Shaping a nanobody against a rhodanese domain-containing protein

The target is a rhodanese domain-containing protein from ladybird beetles (Coccinellidae), possibly a single domain of it.

Target sequence: MLSASFNRLVRLQNRVMSTLVSTFQDVRSAKSKNILVIDVREPQELQETGQIEGSVNIPVDVLEQVFSNFSTEKFKSVYGENKPDFDTPMIVSCRSGKRSLLSQDILKKLGYKNVSNYSGGWLDWEKNINQN

Starting nanobody: QVQLQESGGGLVQAGGSLRLSCAGSGRTSDIYYTAWFRQAPGKEREFVSSINLLFGKIVYRDSVKGRFTIARDNAANAVYLQMNSLKPEDTAVYYCAAVLYRSNQFYWGQGTQVTVSS

In silico complex, binder last:
Amino acid sequence: MLSASFNRLVRLQNRVMSTLVSTFQDVRSAKSKNILVIDVREPQELQETGQIEGSVNIPVDVLEQVFSNFSTEKFKSVYGENKPDFDTPMIVSCRSGKRSLLSQDILKKLGYKNVSNYSGGWLDWEKNINQN
Amino acid sequence: QVQLQESGGGLVQAGGSLRLSCAGSGRTSDIYYTAWFRQAPGKEREFVSSINLLFGKIVYRDSVKGRFTIARDNAANAVYLQMNSLKPEDTAVYYCAAVLYRSNQFYWGQGTQVTVSS
């Protein structure tokens, strides 16, 4: 039987290895740091709520195909931003963290090493930008 | 940069069919997402169906799945919504919408009225 200390260590390692998380401040400063923010919601959701300034919209259902199949030239043509290379940091966001967590996993499986999840998503963004 | 014009709306009995068309002009070759929305009086505009043109991914609102079909004719620069088994709840102004490459905003048509009588 595994000890409680060993199980805790394994759980901690798995959290570190599987998740890189961004905060509201990380996302707010991303544009000035040239860190691409990808909104993986459907376009109609962005129409309904608004969108994080400077983000590009790539729905989760097409994310793998875009990153696998688009050249740097095609990516720039469609989204107006440089396609990240495998070492370039980027942040994924959705409404509440579920789709962006899936998106982080998709991109990591394609070989992208520095993909961060804005786990609070649009809900957290909206709350923070509306504070007085 | 793109203009959209809906047509094909009208009055139909419940259980009937209508086919909506959305004709585009201007920078139509730059459209990568097209959709239908609808708005009933006193209600918010709601999503109906979409095509992501980059890979042909189609989405339907659950309440129309199996009854409505979205399709695009690239040669005609047109998007269609075939609406079958219409219900009074489908009564609304239907709007065609598009998103272009490098753009974050929707371009909207003028809308076409669909009225389904019980």

Numbering is sequential along each chain, rather than by an antibody scheme. The target site includes a helical stretch at P43, Q44 and Q47, a polar region from Q51 to N57, and a largely hydrophobic surface around V62, F70 and V78. The binder meets it with all three CDR loops and framework residues F37, F47 and W108. All structures and binding changes here are computed predictions, with no measurement to confirm them. Each mutant is built from and compared with the incumbent, the best design so far, and mutations are always in the binder.

1. What does Y101M do in CDR3? Predicted binding is greatly improved, and the mutant becomes the incumbent. Tyrosine and methionine both rest against target V78. A flexible hydrophobic chain may fit more easily in this setting, but the shared contact does not explain so large a gain.

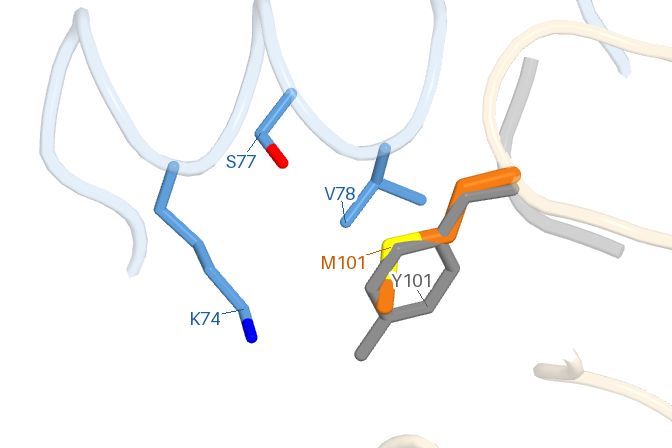
Y101M is shown near target K74, S77 and V78, with the old side chain gray, the new one orange and target residues blue. In every panel, a dashed line is a polar contact in that particular model; some don't hold up in repeat predictions, and the text doesn't count them.

2. How do K57V, R102I and F106I fare together? Predicted binding is far weaker, so the incumbent stays. In the incumbent, K57 meets target V62, R102 lies against target G80 and hydrogen bonds to V78 backbone to backbone, and F106 covers target P43 and Q47. The mutant cannot be placed reliably, so which loss matters is unknown.

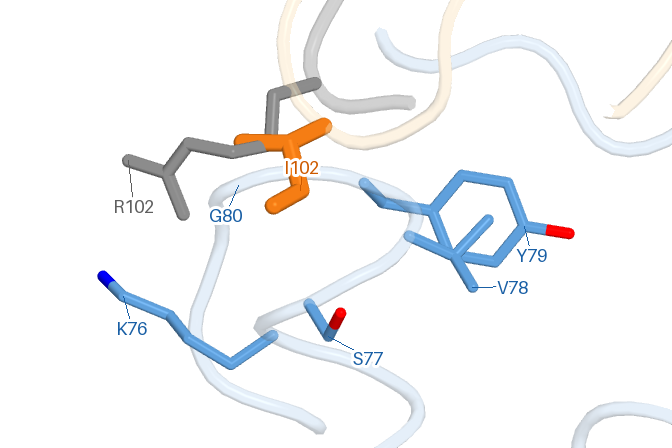
R102I is shown beside target K76 through G80, with the mutant laid onto the earlier design's pose.

3. What follows from F55L and K57G in CDR2? They sharply reduce predicted binding and are discarded. Binder F55 had rested on target V62, Q65, V66 and F70, with binder K57 also on V62. The mutant has no dependable binding position. Shrinking both side chains may uncover this hydrophobic patch, and glycine may loosen the loop.

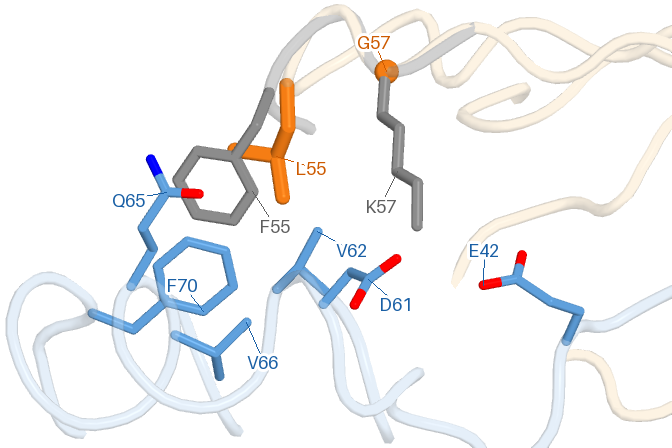
F55L and K57G are overlaid on the earlier design's pose near target V62, Q65, V66 and F70.

4. What about Y32L with F106S? Predicted binding is much weaker, and the incumbent holds. Binder Y32 only grazed target N57, whereas binder F106 lay against target P43 and Q47. A small polar serine probably cannot replace a ring against proline, though the mutant's placement is uncertain and Y32L may contribute.

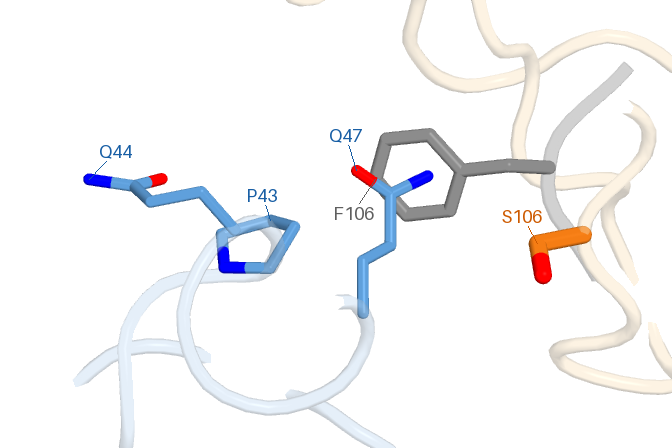
F106S is shown with target P43, Q44 and Q47.

5. How does the binder respond to L54Y and N104S? Predicted binding is greatly reduced, and neither is kept. Binder L54 contacted target F70 and V78, while binder N104 hydrogen bonded to target Q51 and the S55 backbone. Tyrosine might crowd its site and serine might fall short of those partners, but there is no trustworthy mutant complex to check.

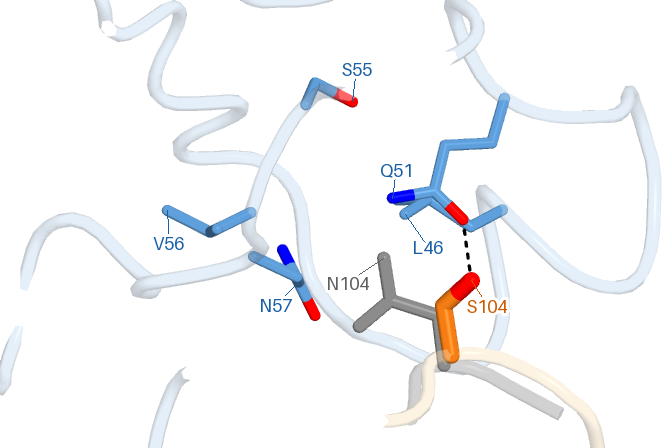
N104S is shown among target L46, Q51, S55, V56 and N57.

6. Do N52D and Q105N make a difference? Predicted binding is improved, and both are carried forward. Binder N52 brushed target P59, but D52 makes no lasting contact, nor does either residue at binder position 105. Elsewhere, binder N104 gains target L46, and binder L54 loses target F70. The loops may settle differently, though the contacts give no clear explanation.

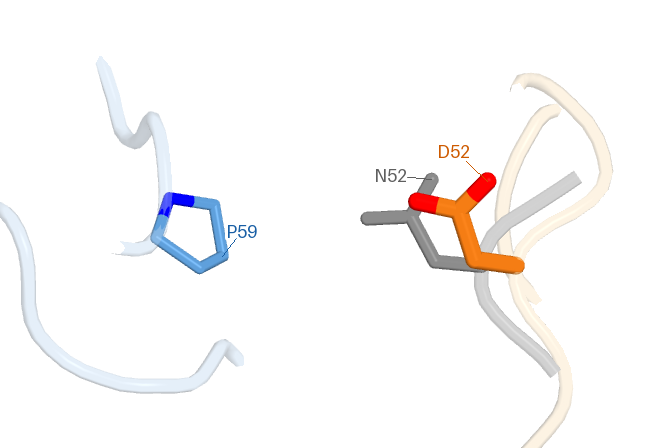
N52D is shown near target P59.

7. What happens with Y33F and F55W? The mutant has far weaker predicted binding and is set aside. Binder Y33 sat against target P43 and hydrogen bonded to Q44, and phenylalanine lacks its hydroxyl. Tryptophan may also be too bulky for the target patch around V62 and F70. With the mutant's position unresolved, either could be responsible.

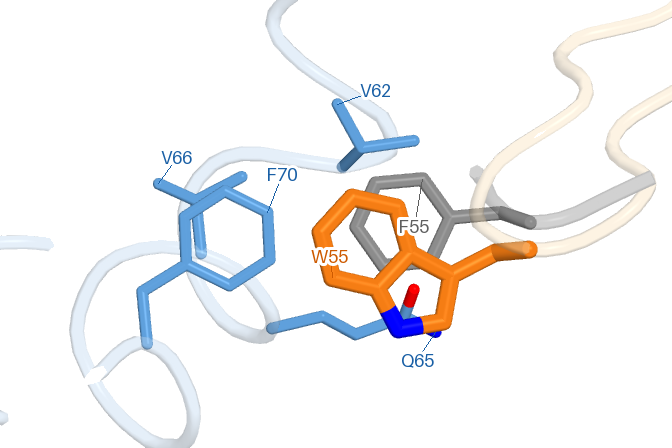
F55W is shown with target V62, Q65, V66 and F70.

8. Where do Y33S and M101Q lead? Predicted binding is strongly reduced, leaving the incumbent in place. Serine removes the ring that met target P43 and probably cannot reach Q44, while glutamine puts a polar amide where methionine touched target V78. Both are plausible costs, although no reliable complex emerges.

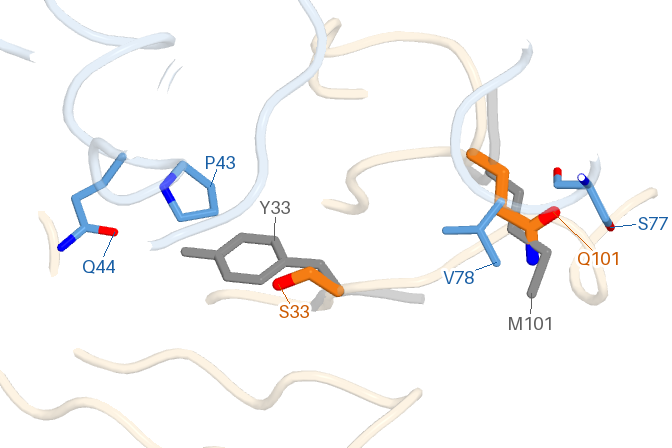
M101Q and Y33S are shown with target P43, Q44, S77 and V78.

9. What does L54A do alone? It makes predicted binding much weaker, so leucine stays. Binder L54 leaned on target V78, whereas alanine keeps no consistent contact. This isolated mutation suggests that the position needs enough hydrophobic reach to meet the valine. The earlier L54Y mutant hints that size alone is insufficient, though it also carried N104S.

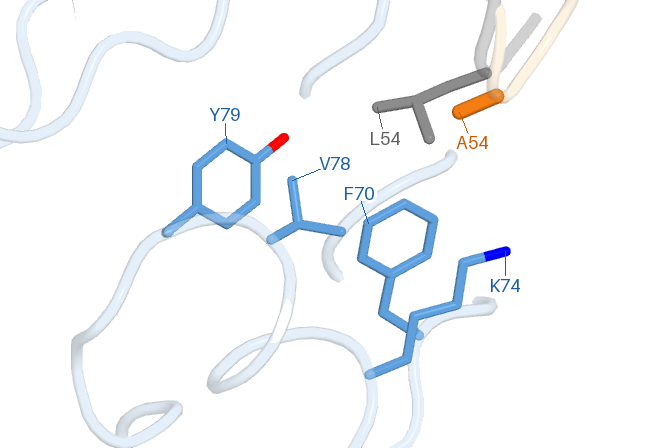
L54A is shown near target F70, K74, V78 and Y79.

10. How do F55Q, R102N and N104E work out? Predicted binding is far weaker, and all are dropped. Glutamine brings polarity to the target patch around V62, and asparagine shortens the residue beside target G80. Glutamate lacks the donor amide of binder N104, which hydrogen bonded to target Q51 and S55. Any of these could matter, and the mutant's placement is unclear.

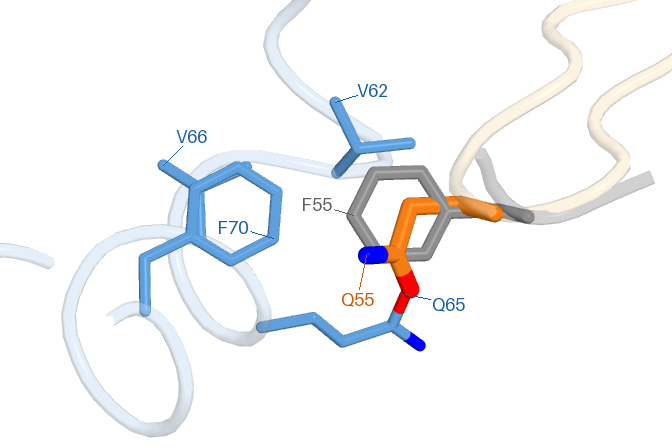
F55Q is shown beside target V62, Q65, V66 and F70.

11. What comes of Y32F, Y33F and R102H? Predicted binding is greatly reduced, and the incumbent remains. Previously these positions skimmed target N57, engaged P43 and Q44, and met V78 and G80, respectively. The mutant yields no convincing arrangement. Loss of the binder's Y33 hydroxyl is again a suspect, but it is not isolated.

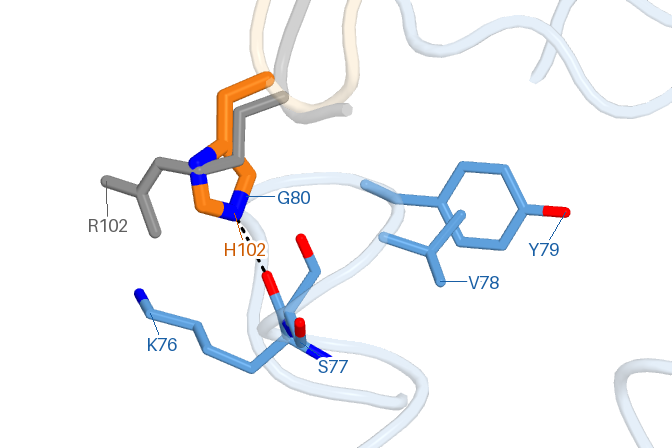
R102H is shown with target K76 through G80.

12. What if M101Y accompanies R102A? Predicted binding is reduced, so the pair is not adopted. Binder Y101 still touches target V78, and A102 retains the backbone hydrogen bond to it, which needs no arginine side chain. However, position 102 loses target G80, and binder N104 loses target L46. That thinner packing may explain the decline.

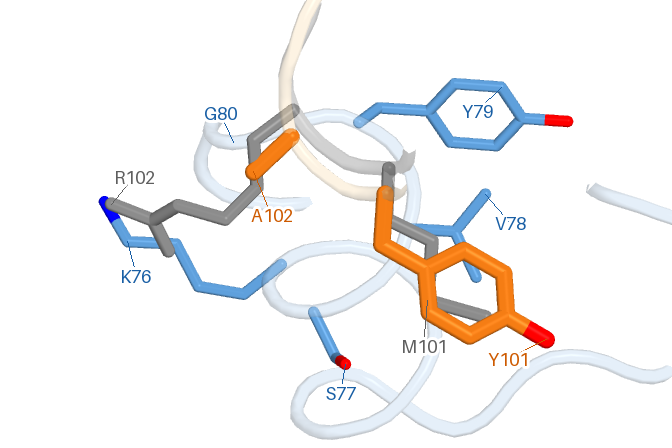
R102A and M101Y are shown beside target K76 through G80.

13. How do F55V and K57R compare with the incumbent? Predicted binding is stronger, and this mutant takes over. Valine keeps target V62, Q65 and F70 but gives up V66. Binder K57 by now forms salt bridges with target E42 and D61, and arginine preserves them while adding contact with V62. Binder L54 also regains target F70. Together, the mutations may let CDR2 sit more snugly.

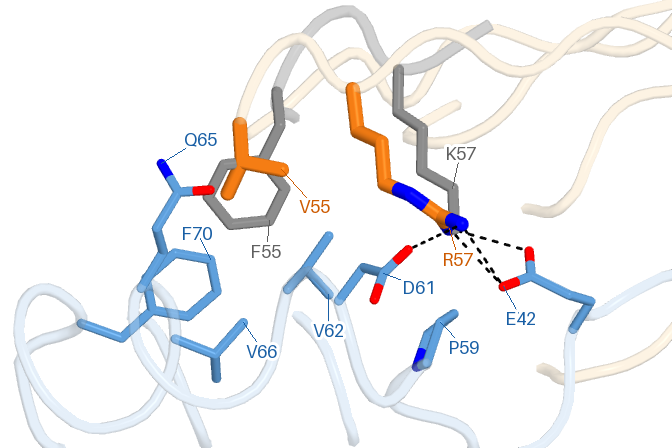
K57R and F55V are shown with target E42, D61, V62, Q65, V66 and F70.

14. What is the effect of G56D, V99I and M101Y? Predicted binding is essentially unchanged, and the incumbent stays. Binder position 56 still has no stable contact, I99 reaches target P43, and Y101 keeps target V78. Binder N104 gains a hydrogen bond to the target N57 backbone, and F106 gains target Q44, but binder Y33 loses its hydrogen bond to Q44. The gains and loss may cancel.

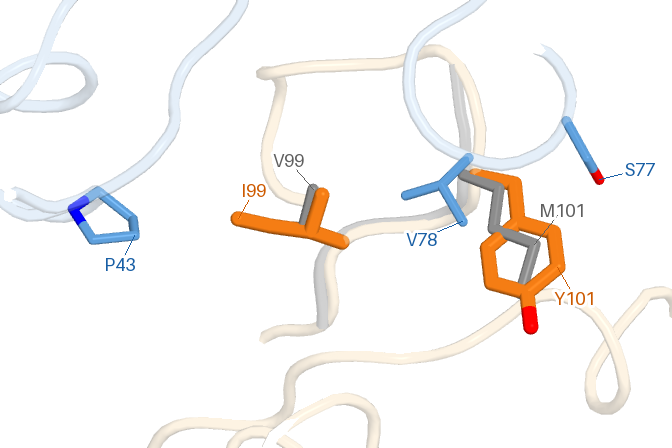
M101Y and V99I are shown with target P43, S77 and V78.

15. What about D30E, T34V and M101Y? Predicted binding is improved, making this the incumbent. Binder positions 30 and 34 have no persistent target contact before or after, while Y101 meets target S77 as well as V78. Binder R102 and N104 gain hydrogen bonds to the target backbone at S77 and N57, respectively, and binder F106 gains target Q44. No mutation earns the credit alone, but tyrosine's return suggests that the preference at 101 depends on its surroundings.

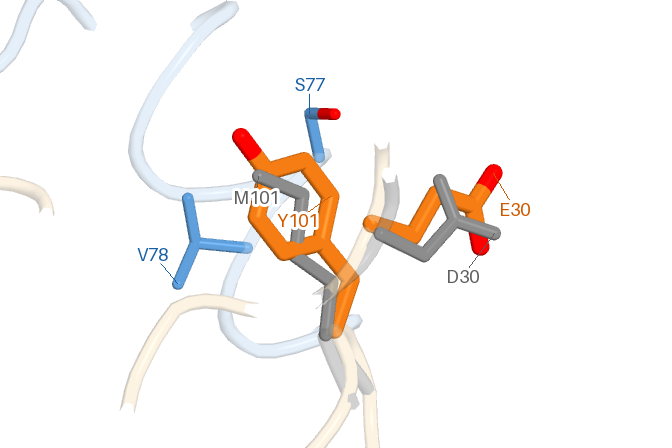
M101Y and D30E are shown with target S77 and V78.

16. What does V55F do on its own? Predicted binding is weaker, so valine is retained. Phenylalanine adds target V66 to V62, Q65 and F70, yet binder F106 loses target Q44. The larger ring may shift the binder at a cost elsewhere, so broader local contact need not help.

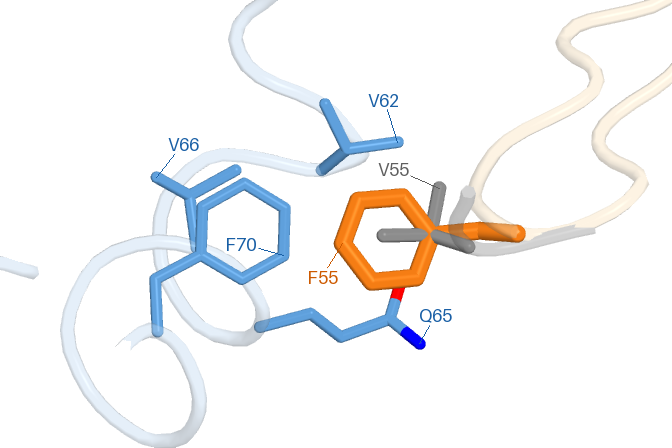
V55F is shown against target V62, Q65, V66 and F70.

The best design is mutant 15, with far stronger predicted binding than the start and a confidently modelled interface. It carries D30E, T34V, N52D, F55V, K57R and Q105N, with position 101 back at tyrosine.

Final sequence: QVQLQESGGGLVQAGGSLRLSCAGSGRTSEIYYVAWFRQAPGKEREFVSSIDLLVGRIVYRDSVKGRFTIARDNAANAVYLQMNSLKPEDTAVYYCAAVLYRSNNFYWGQGTQVTVSS

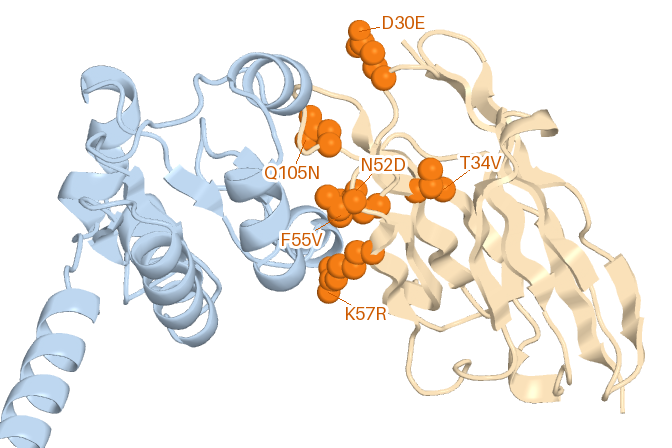
The whole final complex shows the target in pale blue and the binder in pale orange, with side chains that differ from the start as orange spheres.

Against this target, the predictions favor a CDR2 with well-sized hydrophobic residues and a positive charge: leucine at 54 for target F70 and V78, compact valine at 55 for target V62, Q65 and F70, and arginine at 57 for target E42 and D61. They favor keeping the binder's aromatic Y33 and F106 around target P43, Q44 and Q47, where the untested framework rings also sit. In CDR3, they favor tyrosine or methionine at 101 against target V78, arginine at 102 along the target backbone from S77 to G80, and asparagine at 104 to hydrogen bond with target Q51, S55 and N57.

The predictions argue most directly against alanine at binder position 54 and, in the final setting, phenylalanine at 55. They also discourage replacing binder Y33, R102, N104 or F106, or removing the charge at 57, although that evidence comes only from combined mutations.